# Interface edits in a minibinder against a Streptomyces immunity protein

## The starting design and its interface

The starting design is an 89-residue minibinder with four helices, modelled against immunity protein 50 of a polymorphic toxin system from Streptomyces. All structures and changes in binding described here are computed predictions, and none has been checked by measurement.

Target sequence: MSVALVEDISDDTYVLDLLTITLTPALPWLGHQVRCEMDGHLKETVDLTLVTCHVIMKFGPVKMLDRWYRLPDLLARMGASMPRDLNPPAGPWKQAWILQLPEAVPVAEHQIRVRARTGDGKNFFALDIPMNFNRRFHPSRANGGGGSRMFQSPRCRVP

Starting design: NGNKKSKVASELKRRESFDKDLKEVIDKANNPDYPDKDLFDLSMKVFEKYAEDDEVEKLKKMPLEEVVNQIETLYPVAEWFIKEAKKEQ

In silico complex, binder last:
């Protein structure tokens, strides 16, 4: 079962064999928290304090963010903390995070990709977050339609 | 390809440069006397600097109106990322 907003793009070589990733609510709202639960199997013990995450945010043809974060720093930016078990052993692994979503993002097509690596450089997991669900605004906002209304060129006829 | 080089400059400087370059295209697009070919070339120079080569090749096959629309869509994105970066300072 795939989660509507998050897709596992890992392959068989990755250290985490991710069985499910569940969002609560399933369609998260900007400015609100979302509970993200990962359920899977670790092929080896992982020191989570050494995990790094490559985060790419792409808007149309342009990467606006292409940055490496240490896992603790990334979680902190999302309003979450490291788990108590910092060195989960090989075997079943279930971890939940409470993540704070930003209140607003630009109205544009975008894609977020996260690739995590262990401290010794092995691929840990990889996720793809399709853009249509990442643009959600506050629950009370009516859909404003397309992108910015700041600039309209006489050479451009927007349908 | 020069856009792939690592810079000492902060990510904020790159975003501000992108913002400025987008603004120039938009200003020229709003000038009806500016030739369409020059506008297309200017737009491609922006994408060549900030987008990957395969994306640029796709953009080169698009009509001018679609290319300019992409520029106009990206301008508020650049503004947003600059605003967010300044909050961290």
């Amino acid at each position: 079962m795939s989660v509507a907003l998050v897709e596992d793009i890992s392959d068989d070589t990755y250290v985490l064999d991710l069985l499910t990733i569940t969002l609560t609510p399933a369609l998260p709202w900007l400015g609100h928290q979302v509970r993200c639960e990962m359920d899977g199997h670790l092929k080896e013990t992982v020191d989570l304090t050494l995990v790094t995450c490559h985060v790419i945010m792409k808007f149309g043809p342009v990467k606006m963010l292409d940055r490496w974060y240490r896992l603790p720093d990334l979680l902190a930016r999302m309003g979450a903390s490291m788990p108590r078990d910092l060195n989960p052993p090989a075997g079943p692994w279930k971890q939940a995070w409470i993540l704070q979503l930003p209140e607003a993002v630009p109205v544009a097509e975008h894609q977020i990709r996260v690739r995590a690596r262990t401290g010794d450089g092995k691929n840990f997991f990889a996720l793809d977050i399709p853009m249509n669900f990442n643009r959600r605004f506050h629950p009370s906002r009516a859909n404003g339609g397309g992108g910015s209304r700041m600039f309209q060129s006489p050479r451009c006829r927007v349908p | 390809n020069g856009n792939k080089k690592s810079k000492v400059a902060s990510e904020l400087k790159r975003r501000e440069s992108f913002d400025k370059d987008l603004k120039e295209v938009i200003d020229k697009a709003n000038n009806p006397d500016y030739p369409d070919k020059d506008l297309f070339d200017l737009s491609m120079k922006v994408f060549e600097k900030y987008a990957e080569d395969d994306e640029v090749e796709k953009l080169k096959k698009m009509p001018l109106e679609e290319v300019v629309n992409q520029i106009e869509t990206l301008y508020p994105v650049a503004e947003w990322f600059i605003k967010e970066a300044k909050k961290e300072q």

Target residues are always labelled as such; all others belong to the binder. F18, F47, L74, V77 and F81 cover a hydrophobic strand surface formed by target M57, F59, V62 and M64, while W80 lies along the target loop from A104 to P106. In a second patch, I26, E72 and Y75 meet target F151, and N31, Y34, D36 and L39 gather around target R155. E52, E55 and E88 form salt bridges with target K63, K58 and R77, respectively.

## Helix 4 and the loop after helix 2

The first candidate carries E65M, replacing a helix 4 glutamate that rests against target C156. Predicted affinity is essentially unchanged, and the edit is not kept. The methionine meets target F151 in a shifted pose, while N31, Y34 and L39 lose their contacts with target R155, possibly offsetting the new packing.

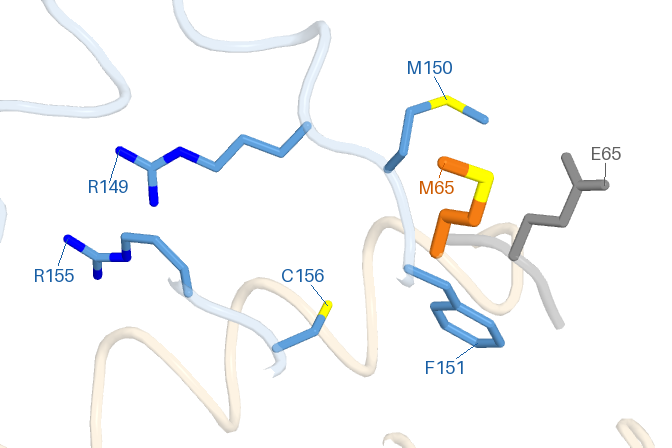
E65M near target F151, R155 and C156, with the old side chain in gray, the new one in orange and target residues in blue. Each close-up shows one of several predicted models, with close polar atoms joined by dashes; the text counts only contacts that most of the models share.

E52D shortens the loop residue paired with target K63, and V77F enlarges a helix 4 valine nestled among target F59, M64 and P106. The pair brings a large predicted loss and is discarded. No reliable pose emerges. Phenylalanine may overfill the valine's space, although the shorter reach of aspartate could also matter.

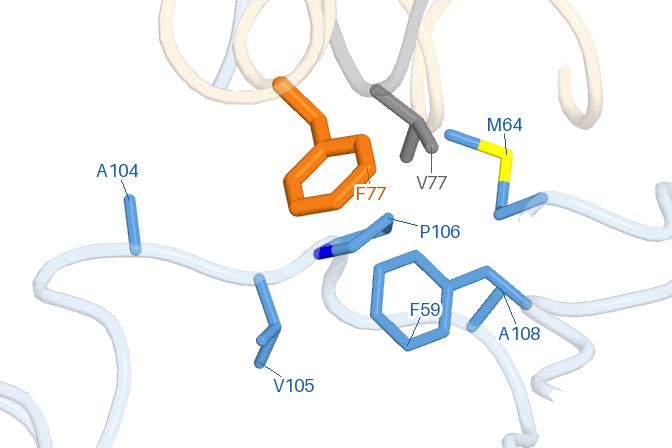
V77F with target F59, M64 and P106.

E72K and Y75L alter two helix 4 residues that lie against target F151; E72 also touches target Q152 and hydrogen-bonds to the backbone of target S153. This candidate ranks far lower, so the starting design stands. Its placement is uncertain, but losing a hydrogen-bond acceptor and an aromatic ring together could plausibly undermine this patch.

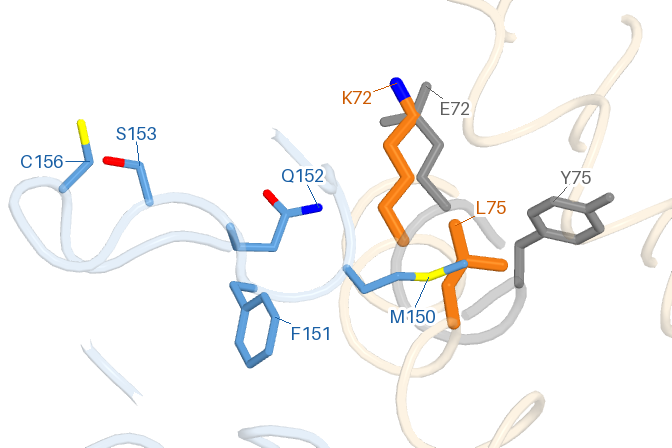
E72K and Y75L with target F151, Q152 and S153.

## Helices 1 and 2 and the strand-facing surface

K5L and D19R change two helix 1 residues, neither in steady contact with the target. Predicted affinity rises, and this becomes the best design so far. Neither new side chain engages the target, but R15 gains a hydrogen bond to the backbone of target M64. The benefit may be indirect, through the seating of helix 1, and cannot be assigned to either edit.

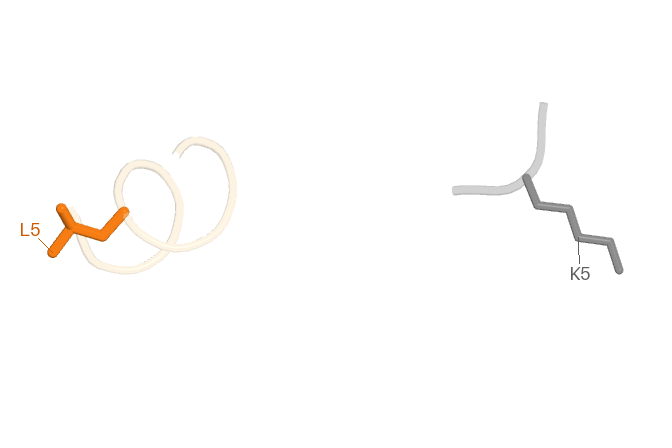
K5L, with the old binder overlaid on the new pose and no target residue near enough to draw.

On that background, F47I replaces a helix 2 ring that contacts target P61 and V62, while V77W changes the valine facing target F59, M64 and P106. Predicted affinity falls sharply, and both edits are dropped. The binder cannot be placed with confidence. As with V77F, crowding at position 77 is a reasonable inference, but neither candidate tests it alone.

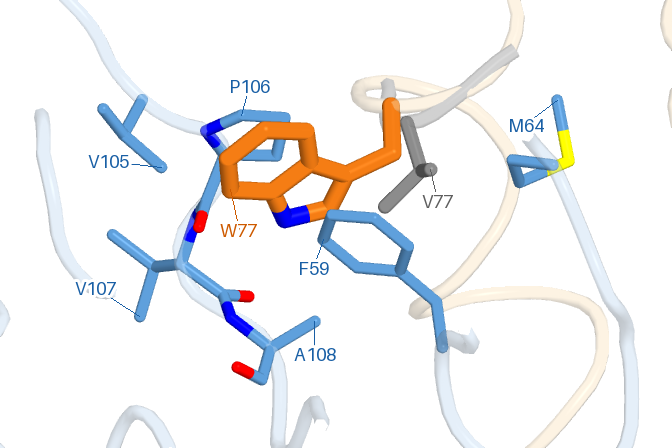
V77W overlaid on the earlier design's pose, with target F59, M64 and P106.

L39I edits a helix 2 leucine that has no stable target contact in the best design so far. The candidate ranks about level and is not adopted. Isoleucine reaches target R155, and P76 gains contact with target M150, but these additions appear to count for little.

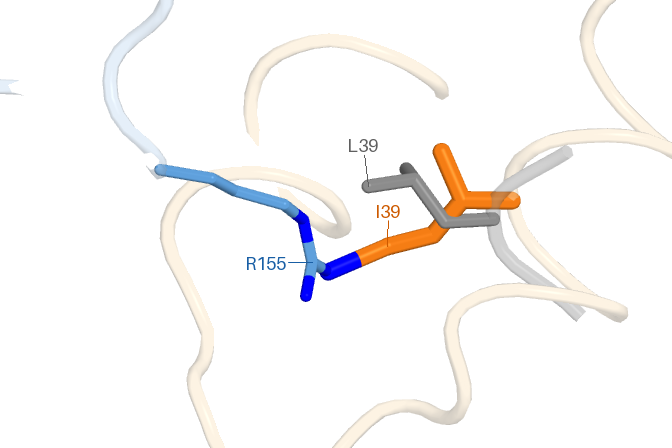
L39I beside target R155.

R15L replaces a helix 1 arginine that bonds to the backbone of target M64 and sits near the like charge of target R67. Alongside it, F81A trims a helix 4 ring that covers target M57, F59 and M64. The result is a large predicted loss, and neither edit is retained. In the shifted pose, L15 only grazes target M64, A81 keeps target M64 alone, and W80 picks up target M57. Reduced hydrophobic burial, the missing hydrogen bond or both could be responsible.

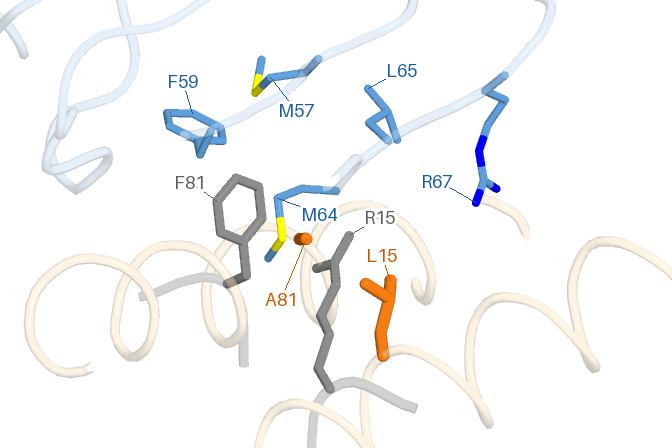
F81A and R15L with target M57, F59, M64 and R67.

I26F enlarges a helix 1 residue currently without a steady target partner, and L74T changes a helix 4 leucine lying against target F59. Predicted affinity is much lower, so the pair is set aside. With no dependable pose, the cause remains open: threonine may cover the target ring poorly, or phenylalanine may disturb packing around helix 1.

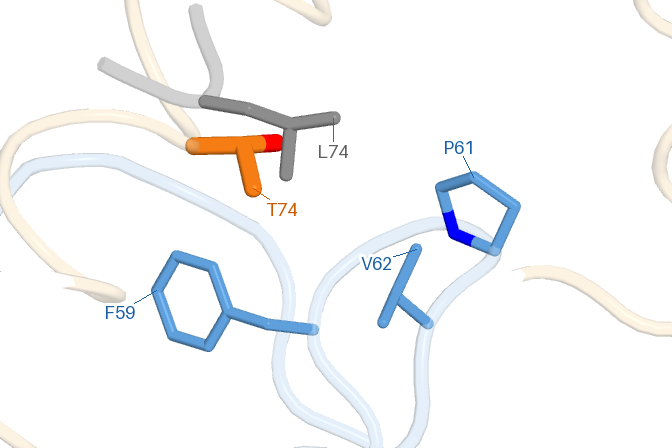
L74T with target F59, P61 and V62.

The next candidate combines F18W, at a helix 1 contact with target V62 and M64, and D36M, at a helix 2 position that presently holds no target contact. It is predicted to weaken binding greatly and is not kept. The model offers no trustworthy pose. Tryptophan may be too bulky for the strand surface, though an effect of removing the aspartate cannot be excluded.

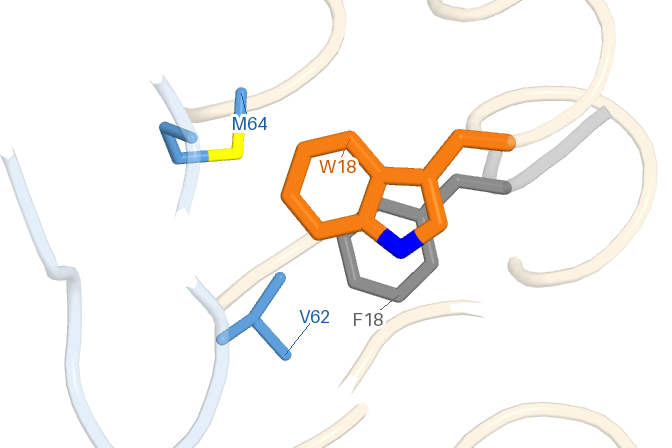
F18W with target V62 and M64.

N30S and P35S put serines at the end of helix 1 and in the following loop, where neither original residue consistently touches the target. Predicted affinity stays about the same, and the best design so far is unchanged. The pose moves and S35 makes a backbone hydrogen bond to target R155, with no evident net benefit.

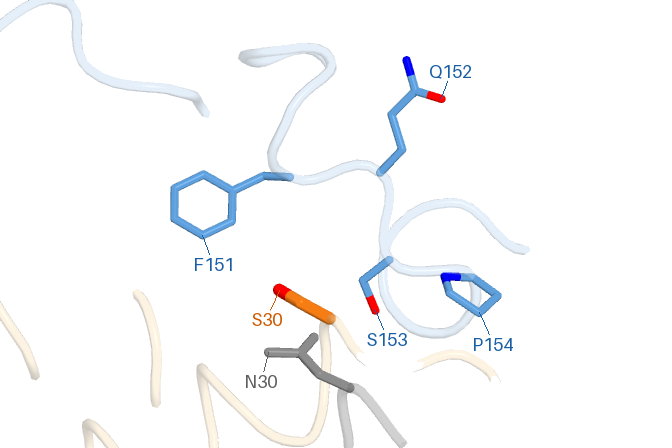
N30S with target F151, Q152, S153 and P154.

R15Y changes only the arginine that bonds to the backbone of target M64 near target R67. This gives a predicted gain and is carried forward with K5L and D19R. Tyrosine preserves the hydrogen bond and also packs against target M64. That added packing, together with the removal of a positive charge beside target R67, probably explains the gain.

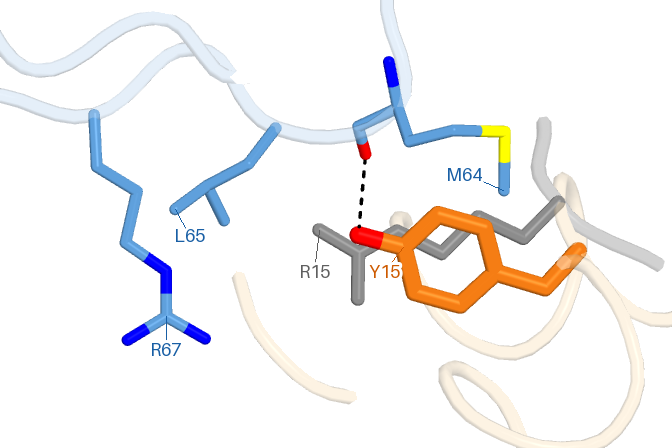
R15Y with target M64, L65 and R67.

I26V shortens a helix 1 residue that now contacts target F151, while Y50K replaces a helix 2 tyrosine brushing target V62 and K63. The candidate ranks lower and is dropped. K50 lies against target V62 and forms a backbone-to-backbone hydrogen bond with target K63, and L74 gains target V62. However, V26 loses target F151, E55 stops packing against target K58, and W80 stops packing against target A104. These losses may outweigh the additions.

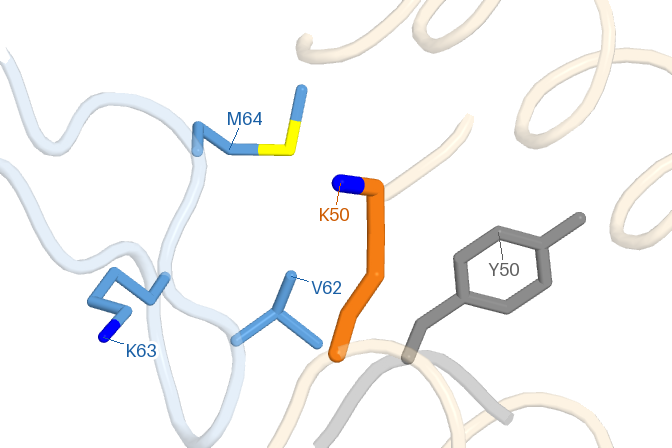
Y50K with target V62, K63 and M64.

## The interface rim and the target's C-terminal patch

N69T and A85V introduce branched side chains at two helix 4 positions lacking steady target contacts. The pair is predicted to strengthen binding and joins the best design so far. T69 lightly touches target C156, V85 just reaches target R67, and A29 gains a backbone hydrogen bond to target R155. A subtle improvement in fit is possible, but these contacts do not show which edit matters.

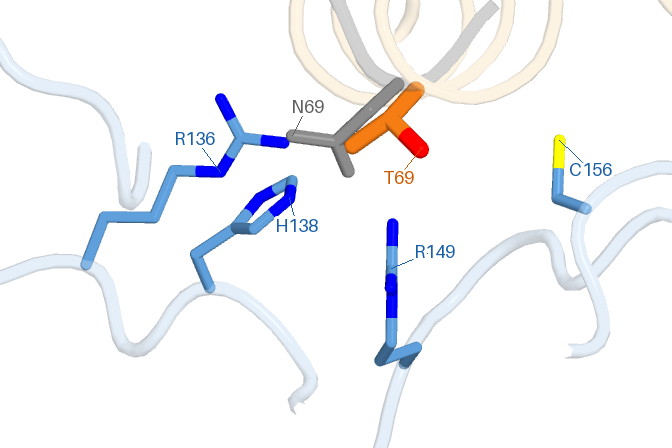
N69T with target R136, H138, R149 and C156.

R14D reverses the charge of a helix 1 residue bonded to the backbone of target K63, and E65L replaces a helix 4 glutamate that skims target R155 and C156. Predicted affinity falls, and the edits are rejected. Neither new residue holds a target contact. E52 gains a salt bridge with target K63, but K7 loses its bond to the backbone of target D66 and E88 its bridge to target R67. Since E65M was neutral earlier, R14D is the likelier cause, though it is not isolated.

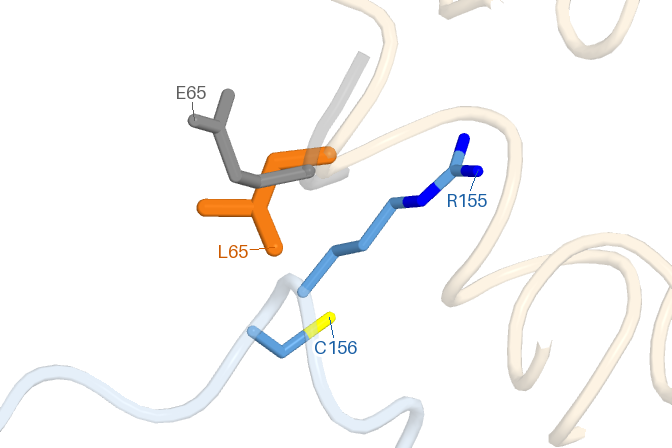
E65L with target R155 and C156.

E72Y places a ring where a helix 4 glutamate leans on target F151. There is no clear predicted change, and glutamate stays. Tyrosine contacts target F151 and C156, K28 adds a backbone hydrogen bond to target R155, and E65 settles against target R155 and R157. The broader contact does not explain the level result.

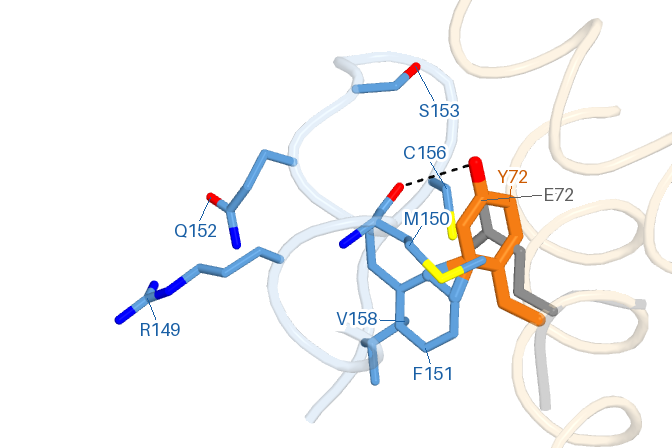
E72Y with target F151, Q152, S153 and C156.

E88D shortens the acid near the end of helix 4 that bridges target R67 and R77. Predicted affinity is lower, so E88 remains. Aspartate keeps both salt bridges, but K7 loses its hydrogen bond to the backbone of target D66. Reaching the arginines with a shorter side chain may slightly alter how the binder sits.

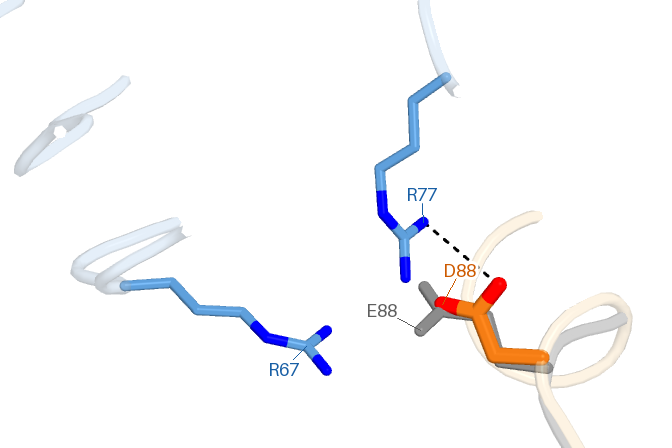
E88D with target R67 and R77.

K28R exchanges basic residues at a helix 1 position in marginal contact with target R155. The candidate ranks much the same and is not taken forward. Arginine finds no steady partner, suggesting that the original contact contributes little.

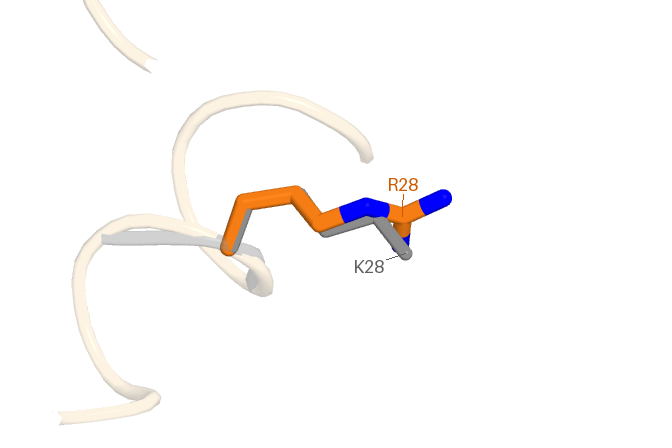
K28R, with the old binder overlaid on the new pose and no target residue within drawing distance.

N30A trims a helix 1 asparagine that brushes target Q152, S153 and P154, while Y75R replaces the helix 4 ring against target F151. Predicted affinity is about equal, and neither edit is kept. A30 retains a light touch on target P154, and R75 has no stable contact. The Y75 ring therefore seems dispensable in this background.

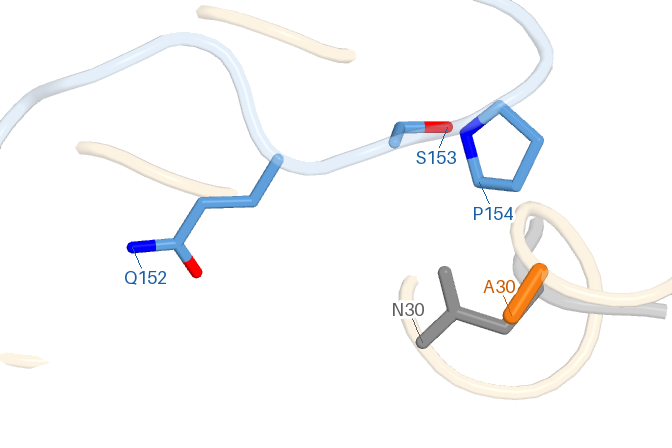
N30A with target Q152, S153 and P154.

## The complete interface

The best design overall carries K5L, R15Y, D19R, N69T and A85V, and its predicted affinity is far higher than that of the starting design. Its interface is modelled with confidence.

Final design: NGNKLSKVASELKRYESFRKDLKEVIDKANNPDYPDKDLFDLSMKVFEKYAEDDEVEKLKKMPLEEVVTQIETLYPVAEWFIKEVKKEQ

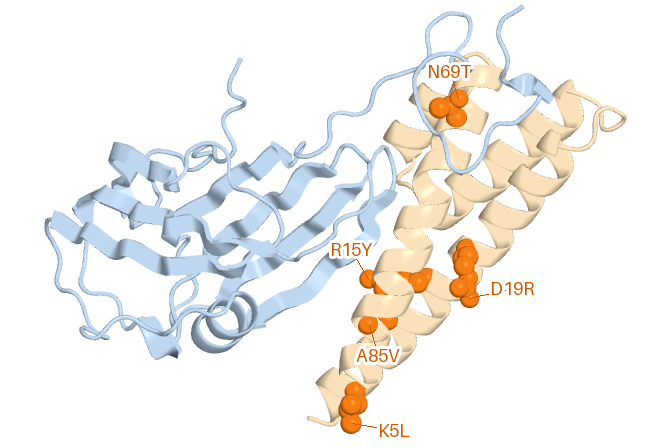
The final complex, with the target in pale blue, the binder in pale orange and side chains that differ from the start as orange spheres.

The predictions favor closely fitted hydrophobic coverage of target M57, F59, P61, V62 and M64: phenylalanines at binder positions 18, 47 and 81, leucine at 74 and a compact valine at 77, with W80 beside target P106. Every candidate that enlarges or shrinks one of those first five residues suffers a large predicted loss, although each also carries a second edit.

Along the target backbone from K63 to D66, the favored design offers hydrogen-bond donors at K7, R14 and Y15. Position 15 provides the clearest single-edit gain, with a neutral tyrosine that both bonds and packs. E55 complements target K58, and position 88 does better with glutamate than aspartate opposite target R67 and R77.

Around target F151 and R155, several substitutions are tolerated, but extra contacts alone do not reliably raise predicted affinity, and E72K with Y75L is strongly disfavored. Overall, the predictions favor preserving the size of the central hydrophobic side chains, keeping the backbone hydrogen bonds made by helix 1, and avoiding a positive charge at position 15 beside target R67.